A binder for this site on the COX assembly mitochondrial protein of Sarcoptes scabiei faced a mixed chemical problem: charged side chains that need polar partners lay near oily helical surfaces that favor burial. Every structure and outcome here came from computer prediction, not from experiment.

Target: MPEVINHSDDDLLHRKGDPNDRSLRRIEVNVSIAKIVRERSKNVKCAEYKKAFHQCYLDHPLQMFFMCQKESRAFRDCVEKWFFDKNFNEECKEIYLKHRSEFRKTGIPQPIDFNT

Starting antibody Fv: VH: EVKLHQSGAELVNPGASVKISCKAPGYTFTSFNMEWVKQRPGHGLEWIGEILPGMGIANYNEKFKDKATFTADTSSNTAYMQLSSLTSDDSAVYYCAKLWDNYWGQGTTVTVSS VL: DIELTQSPSSMYASLGERVTITCKASQDIENQLNWFQQKPGKSPKTLIYHASKLEDGVPSRFSGSGSGQDYSLIISSLEFEDMGIYYCLQIYRNPVTFGGGTKLELK

Computed backbone of the complex, before any changes:
Amino acid sequence: MPEVINHSDDDLLHRKGDPNDRSLRRIEVNVSIAKIVRERSKNVKCAEYKKAFHQCYLDHPLQMFFMCQKESRAFRDCVEKWFFDKNFNEECKEIYLKHRSEFRKTGIPQPIDFNT
Amino acid sequence: EVKLHQSGAELVNPGASVKISCKAPGYTFTSFNMEWVKQRPGHGLEWIGEILPGMGIANYNEKFKDKATFTADTSSNTAYMQLSSLTSDDSAVYYCAKLWDNYWGQGTTVTVSS
Amino acid sequence: DIELTQSPSSMYASLGERVTITCKASQDIENQLNWFQQKPGKSPKTLIYHASKLEDGVPSRFSGSGSGQDYSLIISSLEFEDMGIYYCLQIYRNPVTFGGGTKLELK
Repeated sequence: MPEVINHSDDDLLHRKGDPNDRSLRRIEVNVSIAKIVRERSKNVKCAEYKKAFHQCYLDHPLQMFFMCQKESRAFRDCVEKWFFDKNFNEECKEIYLKHRSEFRKTGIPQPIDFNT
Repeated sequence: EVKLHQSGAELVNPGASVKISCKAPGYTFTSFNMEWVKQRPGHGLEWIGEILPGMGIANYNEKFKDKATFTADTSSNTAYMQLSSLTSDDSAVYYCAKLWDNYWGQGTTVTVSS
Repeated sequence: DIELTQSPSSMYASLGERVTITCKASQDIENQLNWFQQKPGKSPKTLIYHASKLEDGVPSRFSGSGSGQDYSLIISSLEFEDMGIYYCLQIYRNPVTFGGGTKLELK
């Protein structure tokens, strides 16, 4: 994944502002929440497809681009399906807003768990 | 060199629609956002909106919400903007851009005949 | 909407001269301001992002500074190829907005 270059290290979980404010900066939507969606789709919603693709890679390490195309495509299609799921996207937004609210209250960032 | 490739110039009648394409280099779904910008002499640059394929949503500038419609084909890394009910005010150069990656398209000139 | 007021709207400068272009935002945009150059008939070319970071392939004579509401683009020693129109833009909140531009011409 290409690095998003137009940010500071502290932009991705915004400390400044009212803990109860729900408005979002462009970087929060386009980068922070998008990462939550991407990682949770891979690790939670598409876990079995990810596992199957990884197992195929272990079985064919030098030839995986030729031998594992079905598994790769199935995983990618699963991930893309959840990218477009509106309820899943809203859930990821709420995860971000909850973590941001706590950060603004306490000044202490908590890691976002991408595996739940 | 131009990183985003847009479809060619359009000469169209008032009331018609056009669809402009913008093809990007291959990326993962989650990093692929596409934004659209209008440029007219005397009116500067205006952001039309964005499509976020990794989240399946589009955000429009309020000025353009009844004018522009965004779609994307993530398998071909191509984004589309459709402009409807064209008038002379829609004659402009339209750019696609990836502002988080500092990429710009070459521009597509739309000319709405009088 | 966040308004960007860019100054000057046009200027003349000599080769080797230090050029400064300013961009004032109507609110704090937390360094989420880019500078780009556009030559006639050409696509925009990003010079500076995140207020002060130099885009790859852009000559080191270009720099950016500022924070909060006040930002500047600086060309340390003007070259012939630097003629064109310079814009700031903010990517802090939707809608993305642009400065009015600065046309830079040689004396």

Numbering is sequential along each chain. Antibody residues are marked HC (heavy chain) or LC (light chain), and unmarked residues belong to the target. The starting design was the first lead.

## Mutant 1

With LC Glu30 to Phe and LC Tyr92 to Ala in place, the binder was predicted to fall far short of the current lead. No reliable pose emerged. The glutamate had paired with Arg25 and hydrogen-bonded to His14, while the tyrosine lay against Arg25. Removing both probably left that arginine poorly supported.

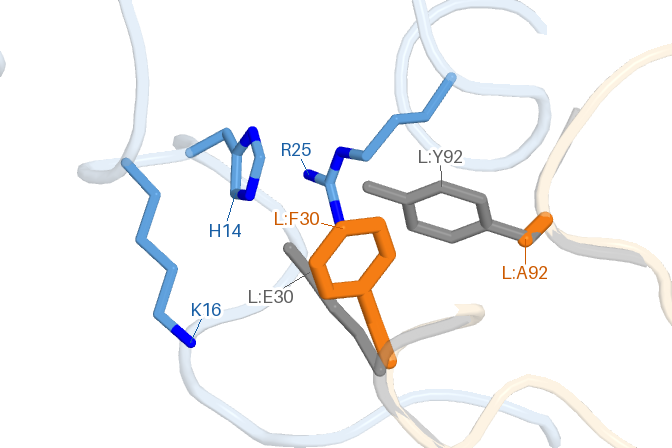
LC Glu30 to Phe and LC Tyr92 to Ala, overlaid on the earlier pose near His14, Lys16 and Arg25, with old side chains gray, new ones orange and target residues blue. Dashes in these pictures mark polar contacts in a single prediction; a bond that most other predictions lack is treated as absent in the text.

## Mutant 2

For HC Glu35 to His with HC Met55 to Asn, predicted binding was much weaker, and the model could not settle on a complex. The methionine had only grazed Phe83 and Asn89, but the glutamate had formed a salt bridge with Arg26, which a mostly neutral histidine would struggle to replace.

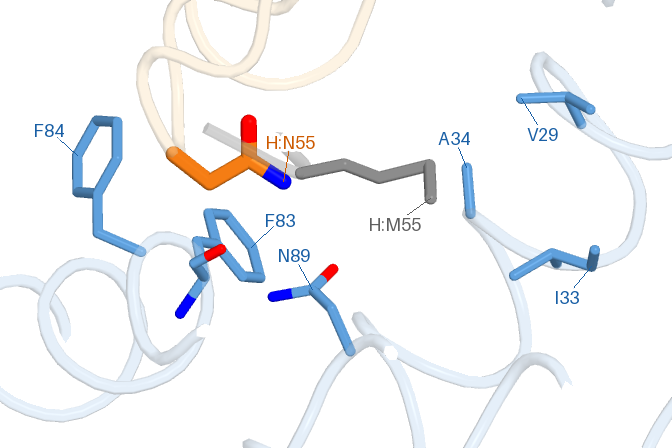
HC Met55 to Asn, overlaid on the earlier pose near Val29, Ile33 and Phe83.

## Mutant 3

HC Gly54 to Glu and LC Gln32 to Met came next. A large predicted impairment followed, with no dependable pose. Glutamate may have put an unwelcome charge near Phe83, and methionine could not reproduce the glutamine's hydrogen bond to Asp11.

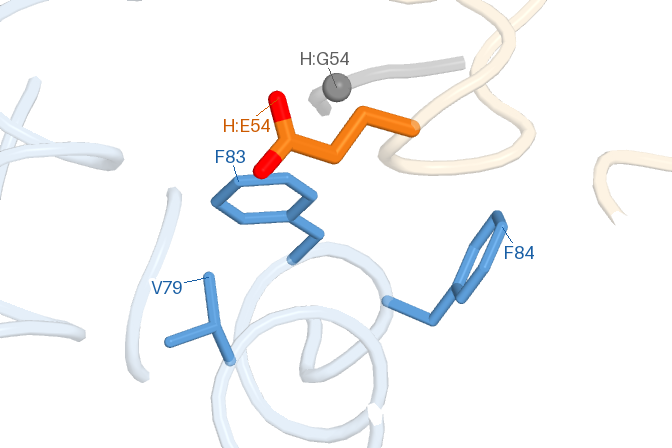
HC Gly54 to Glu, overlaid on the earlier pose near Val79, Phe83 and Phe84.

## Mutant 4

HC Thr30 to Pro with LC Arg93 to Leu appeared favorable to modelled binding, and this became the current lead. Proline kept threonine's packing on Phe83, and HC Met55 gained contact with Ile33. Leucine gave up arginine's hydrogen bond to Ser23 and its packing on Arg25. Removing a positive charge near Arg25 and Arg26 may have compensated, though neither substitution was tested alone.

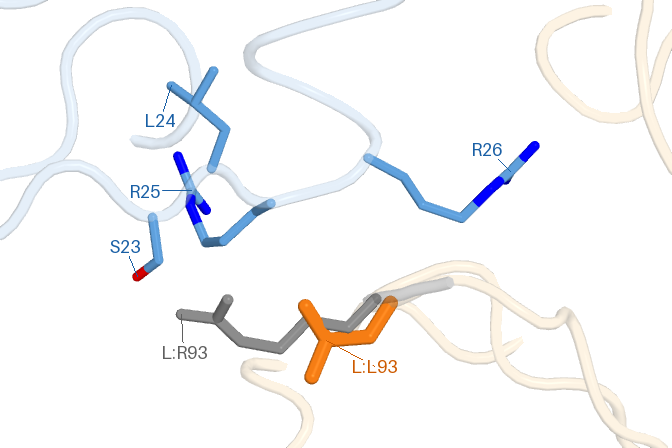
LC Arg93 to Leu beside Ser23, Leu24, Arg25 and Arg26.

## Mutant 5

The mutant combining HC Asn33 to Lys, HC Asn102 to Asp and LC Gln32 to Ala was predicted to associate far less readily, and lacked a convincing pose. HC Asn102 had hydrogen-bonded to Asn6, and LC Gln32 to Asp11. Besides disturbing those links, the changes may have brought lysine's charge too near Arg26.

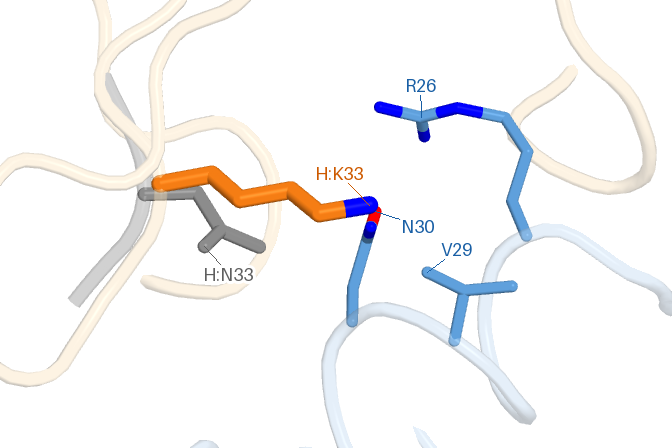
HC Asn33 to Lys, overlaid on the earlier pose near Arg26, Val29 and Asn30.

## Mutant 6

Carrying HC Pro53 to Asn, HC Gly54 to Met and LC Leu93 to Met, the binder was predicted to underperform the current lead badly. The pose shifted, the asparagine packed on Phe84, and both methionines made only glancing contacts. Replacing neighboring proline and glycine residues may have reshaped CDR-H2.

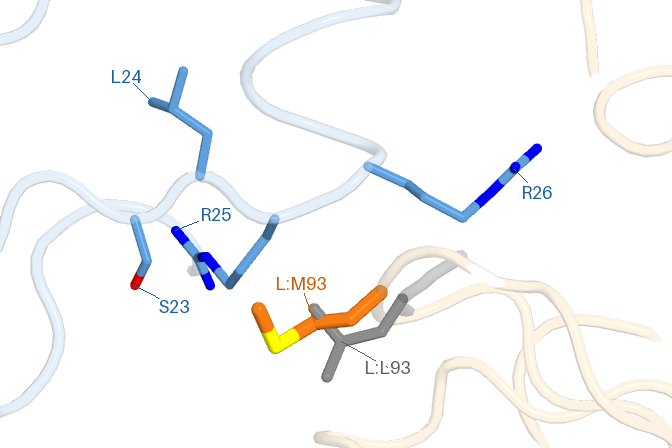
LC Leu93 to Met beside Ser23, Leu24, Arg25 and Arg26.

## Mutant 7

With HC Leu99 to Gly, HC Asp101 to Glu and LC Tyr92 to Phe, computed binding was much weaker and the pose uncertain. The leucine's backbone had bonded to Asn6, and glycine may have loosened CDR-H3. Phenylalanine could in principle preserve tyrosine's packing on Arg25 and backbone bond to Arg26, so its role was unclear.

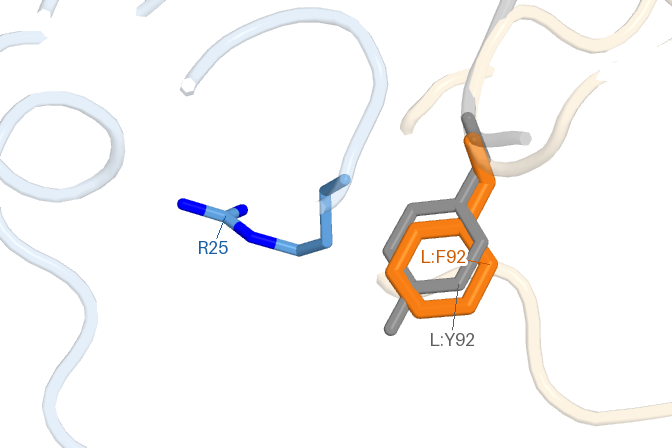
LC Tyr92 to Phe, overlaid on the earlier pose beside Arg25.

## Mutant 8

The binder received HC Tyr27 to Gln and HC Asn33 to Ala, and predicted binding dropped steeply. HC position 27 had no stable target contact either way, while HC position 33 still brushed Asn30. The effect seemed indirect: HC Met55 lost Ile33, and hydrogen bonds from HC Trp100 to Asn30 and LC Glu30 to His14 disappeared.

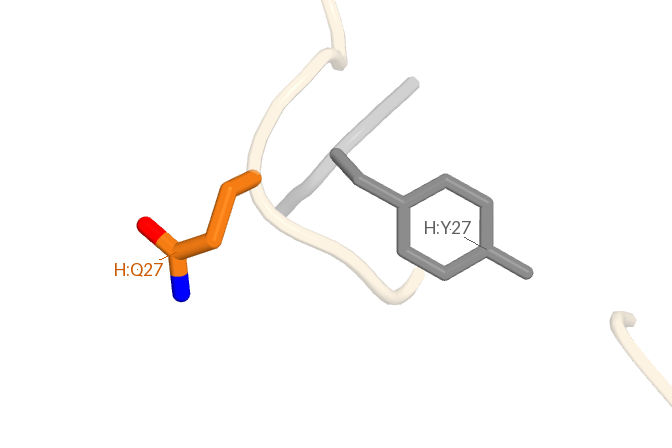
HC Tyr27 to Gln, with the old binder overlaid on the new pose and no target residue close enough to draw.

## Mutant 9

HC Met55 to Leu with LC Leu93 to Met proved strongly unfavorable to predicted binding. The CDR-H2 methionine had packed on Val29 and Ile33, whereas leucine met Ala34 in a shifted pose, perhaps because its branched shape fitted differently. HC Trp100 lost its bond to Asn30, and LC Met93 made only light contacts.

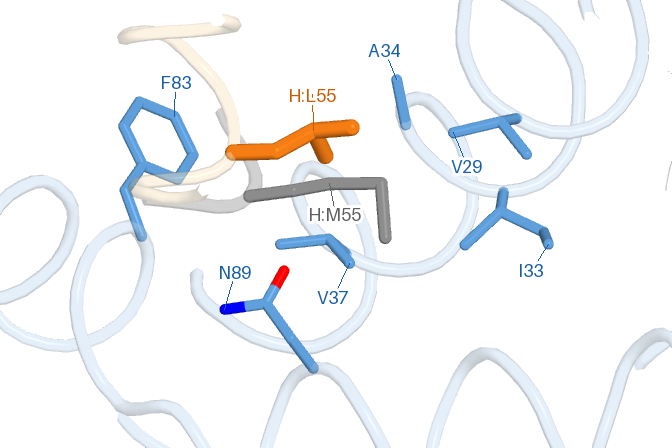
HC Met55 to Leu near Val29, Ile33 and Ala34.

## Mutant 10

The HC Gly56 to Ala and HC Asp101 to Ala mutant was expected to bind far less readily than the current lead. Faint contacts with Phe83 and with Glu3 through Ile5 vanished. The pose moved, gaining two hydrogen bonds but losing the same three interactions as mutant 8, possibly through altered loop shapes.

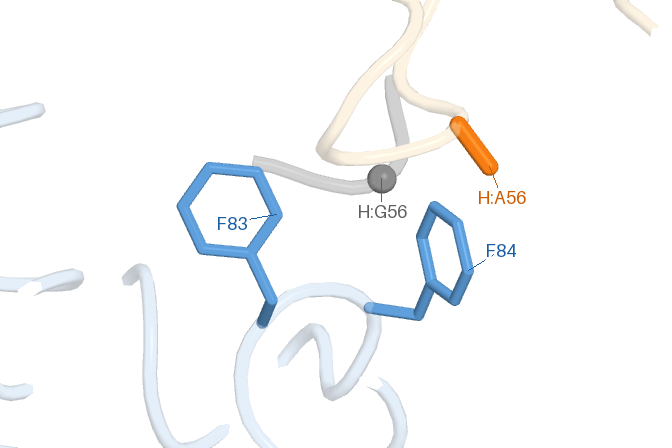
HC Gly56 to Ala beside Phe83 and Phe84.

## Mutant 11

With HC Tyr27 to Gln, HC Met55 to Phe and LC Ile91 to Asn, the binder was predicted to outperform the current lead, and replaced it. In a shifted pose, the new ring packed on Asn89, Glu90 and Lys93, while HC Phe32 took over Val29 and Ile33. Asparagine hydrogen-bonded to Arg26, which isoleucine had only skimmed, and HC Pro30 gained a backbone bond to Arg38. These gains plausibly outweighed losing HC Trp100's bond to Asn30. The glutamine again made no steady contact.

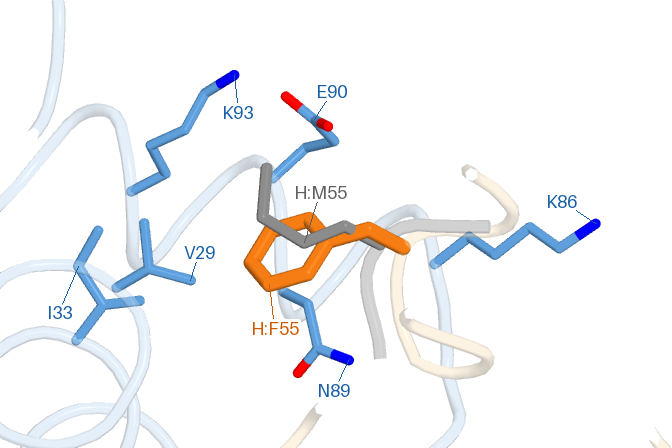
HC Met55 to Phe near Ile33, Asn89, Glu90 and Lys93, with the old binder overlaid on the new pose.

## Mutant 12

Predicted binding for HC Gly56 to Tyr with LC Leu93 to Gly was far below the current lead's, without a trustworthy pose. Tyrosine may have crowded a spot close to Lys86, while glycine removed the leucine, which by now packed on Arg25.

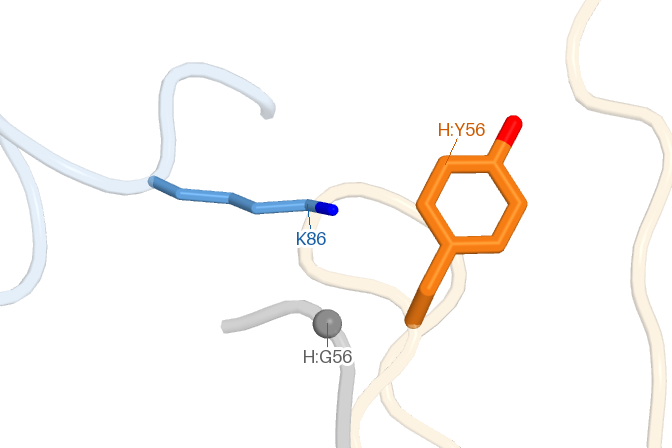
HC Gly56 to Tyr, overlaid on the earlier pose beside Lys86.

## Mutant 13

HC Pro30 reverted to Thr, alongside LC Leu93 to Met. The result was a large predicted loss and no credible pose. Proline's backbone bond to Arg38 and leucine's packing on Arg25 may have depended on their shapes. All three mutants with LC Met93 fared poorly, though each carried other substitutions.

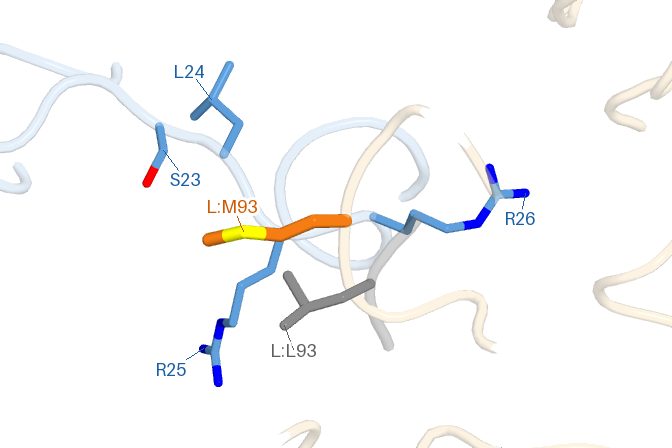
LC Leu93 to Met near Ser23, Leu24, Arg25 and Arg26.

## Mutant 14

Together, HC Trp100 to Met, LC Glu30 to Asp and LC Leu93 to Val seemed unfavorable to computed binding. Methionine kept tryptophan's packing on Arg26, Ile27 and Val31, but not Asn30. The shorter aspartate lost Arg25 and His14 and sat near the like charges of Asp9 and Asp10. Valine only brushed Arg25, where leucine had packed.

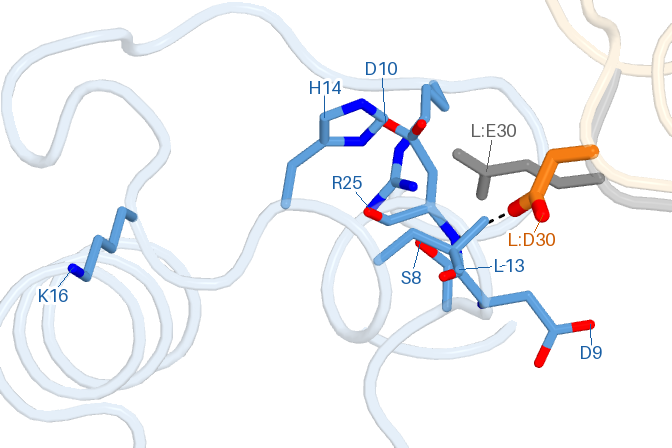
LC Glu30 to Asp near Asp9, Asp10, His14 and Arg25.

## Mutant 15

The HC Ser31 to Thr and HC Trp100 to Met mutant was predicted to associate more readily, and became the current lead. Methionine again covered Arg26, Ile27 and Val31, suggesting that mutant 14 had suffered from its LC substitutions. Threonine only grazed Phe83 and Phe84, but HC Pro30 now packed on both, and HC Phe32 on Asn30. The gain came despite losing the Arg38 bond, HC Phe32's packing on Ile33 and HC Glu50's salt bridge to Arg26.

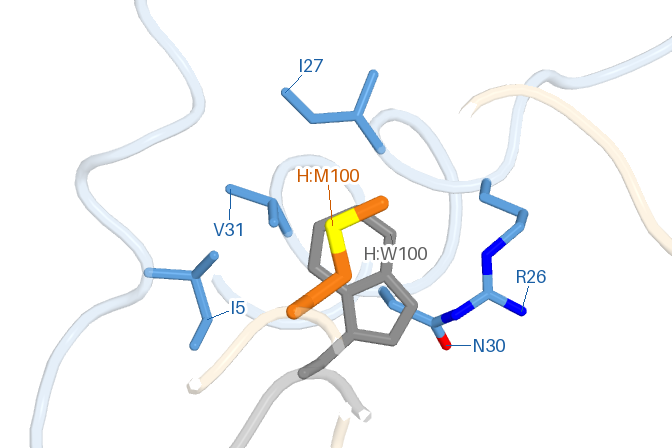
HC Trp100 to Met beside Arg26, Ile27, Asn30 and Val31.

## What the predictions favored

Mutant 15 was the best design overall, with a confidently modelled interface and far better predicted binding than the start. It carried the substitutions of mutants 4, 11 and 15.

Final design: VH: EVKLHQSGAELVNPGASVKISCKAPGQTFPTFNMEWVKQRPGHGLEWIGEILPGFGIANYNEKFKDKATFTADTSSNTAYMQLSSLTSDDSAVYYCAKLMDNYWGQGTTVTVSS VL: DIELTQSPSSMYASLGERVTITCKASQDIENQLNWFQQKPGKSPKTLIYHASKLEDGVPSRFSGSGSGQDYSLIISSLEFEDMGIYYCLQNYLNPVTFGGGTKLELK

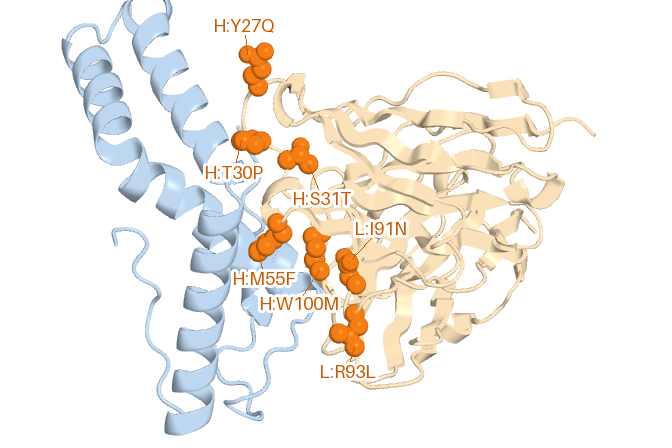
The final complex, with the target pale blue, the binder pale orange and side chains that differ from the start as orange spheres.

The predictions favored surrounding two target arginines. Arg26 took a salt bridge from HC Glu35, hydrogen bonds from LC Asn91, LC Asn94 and the LC Tyr92 backbone, and nonpolar packing from HC Met100 and LC Val96. Arg25 took the long acidic side chain of LC Glu30, with packing from LC Tyr92 and LC Leu93.

On the helices, the models favored rings: prolines at HC 30 and 53 against the Phe83 and Phe84 patch, HC Phe32 across Val29 to Val37, and HC Phe55 between Ile33 and Lys93.

Substitutions were always tested in groups, so the cautions are tentative. The predictions argued against removing or shortening the glutamates at HC 35 and LC 30, adding positive charge near the arginines, replacing LC Leu93, or putting larger residues in place of HC Gly54 and HC Gly56.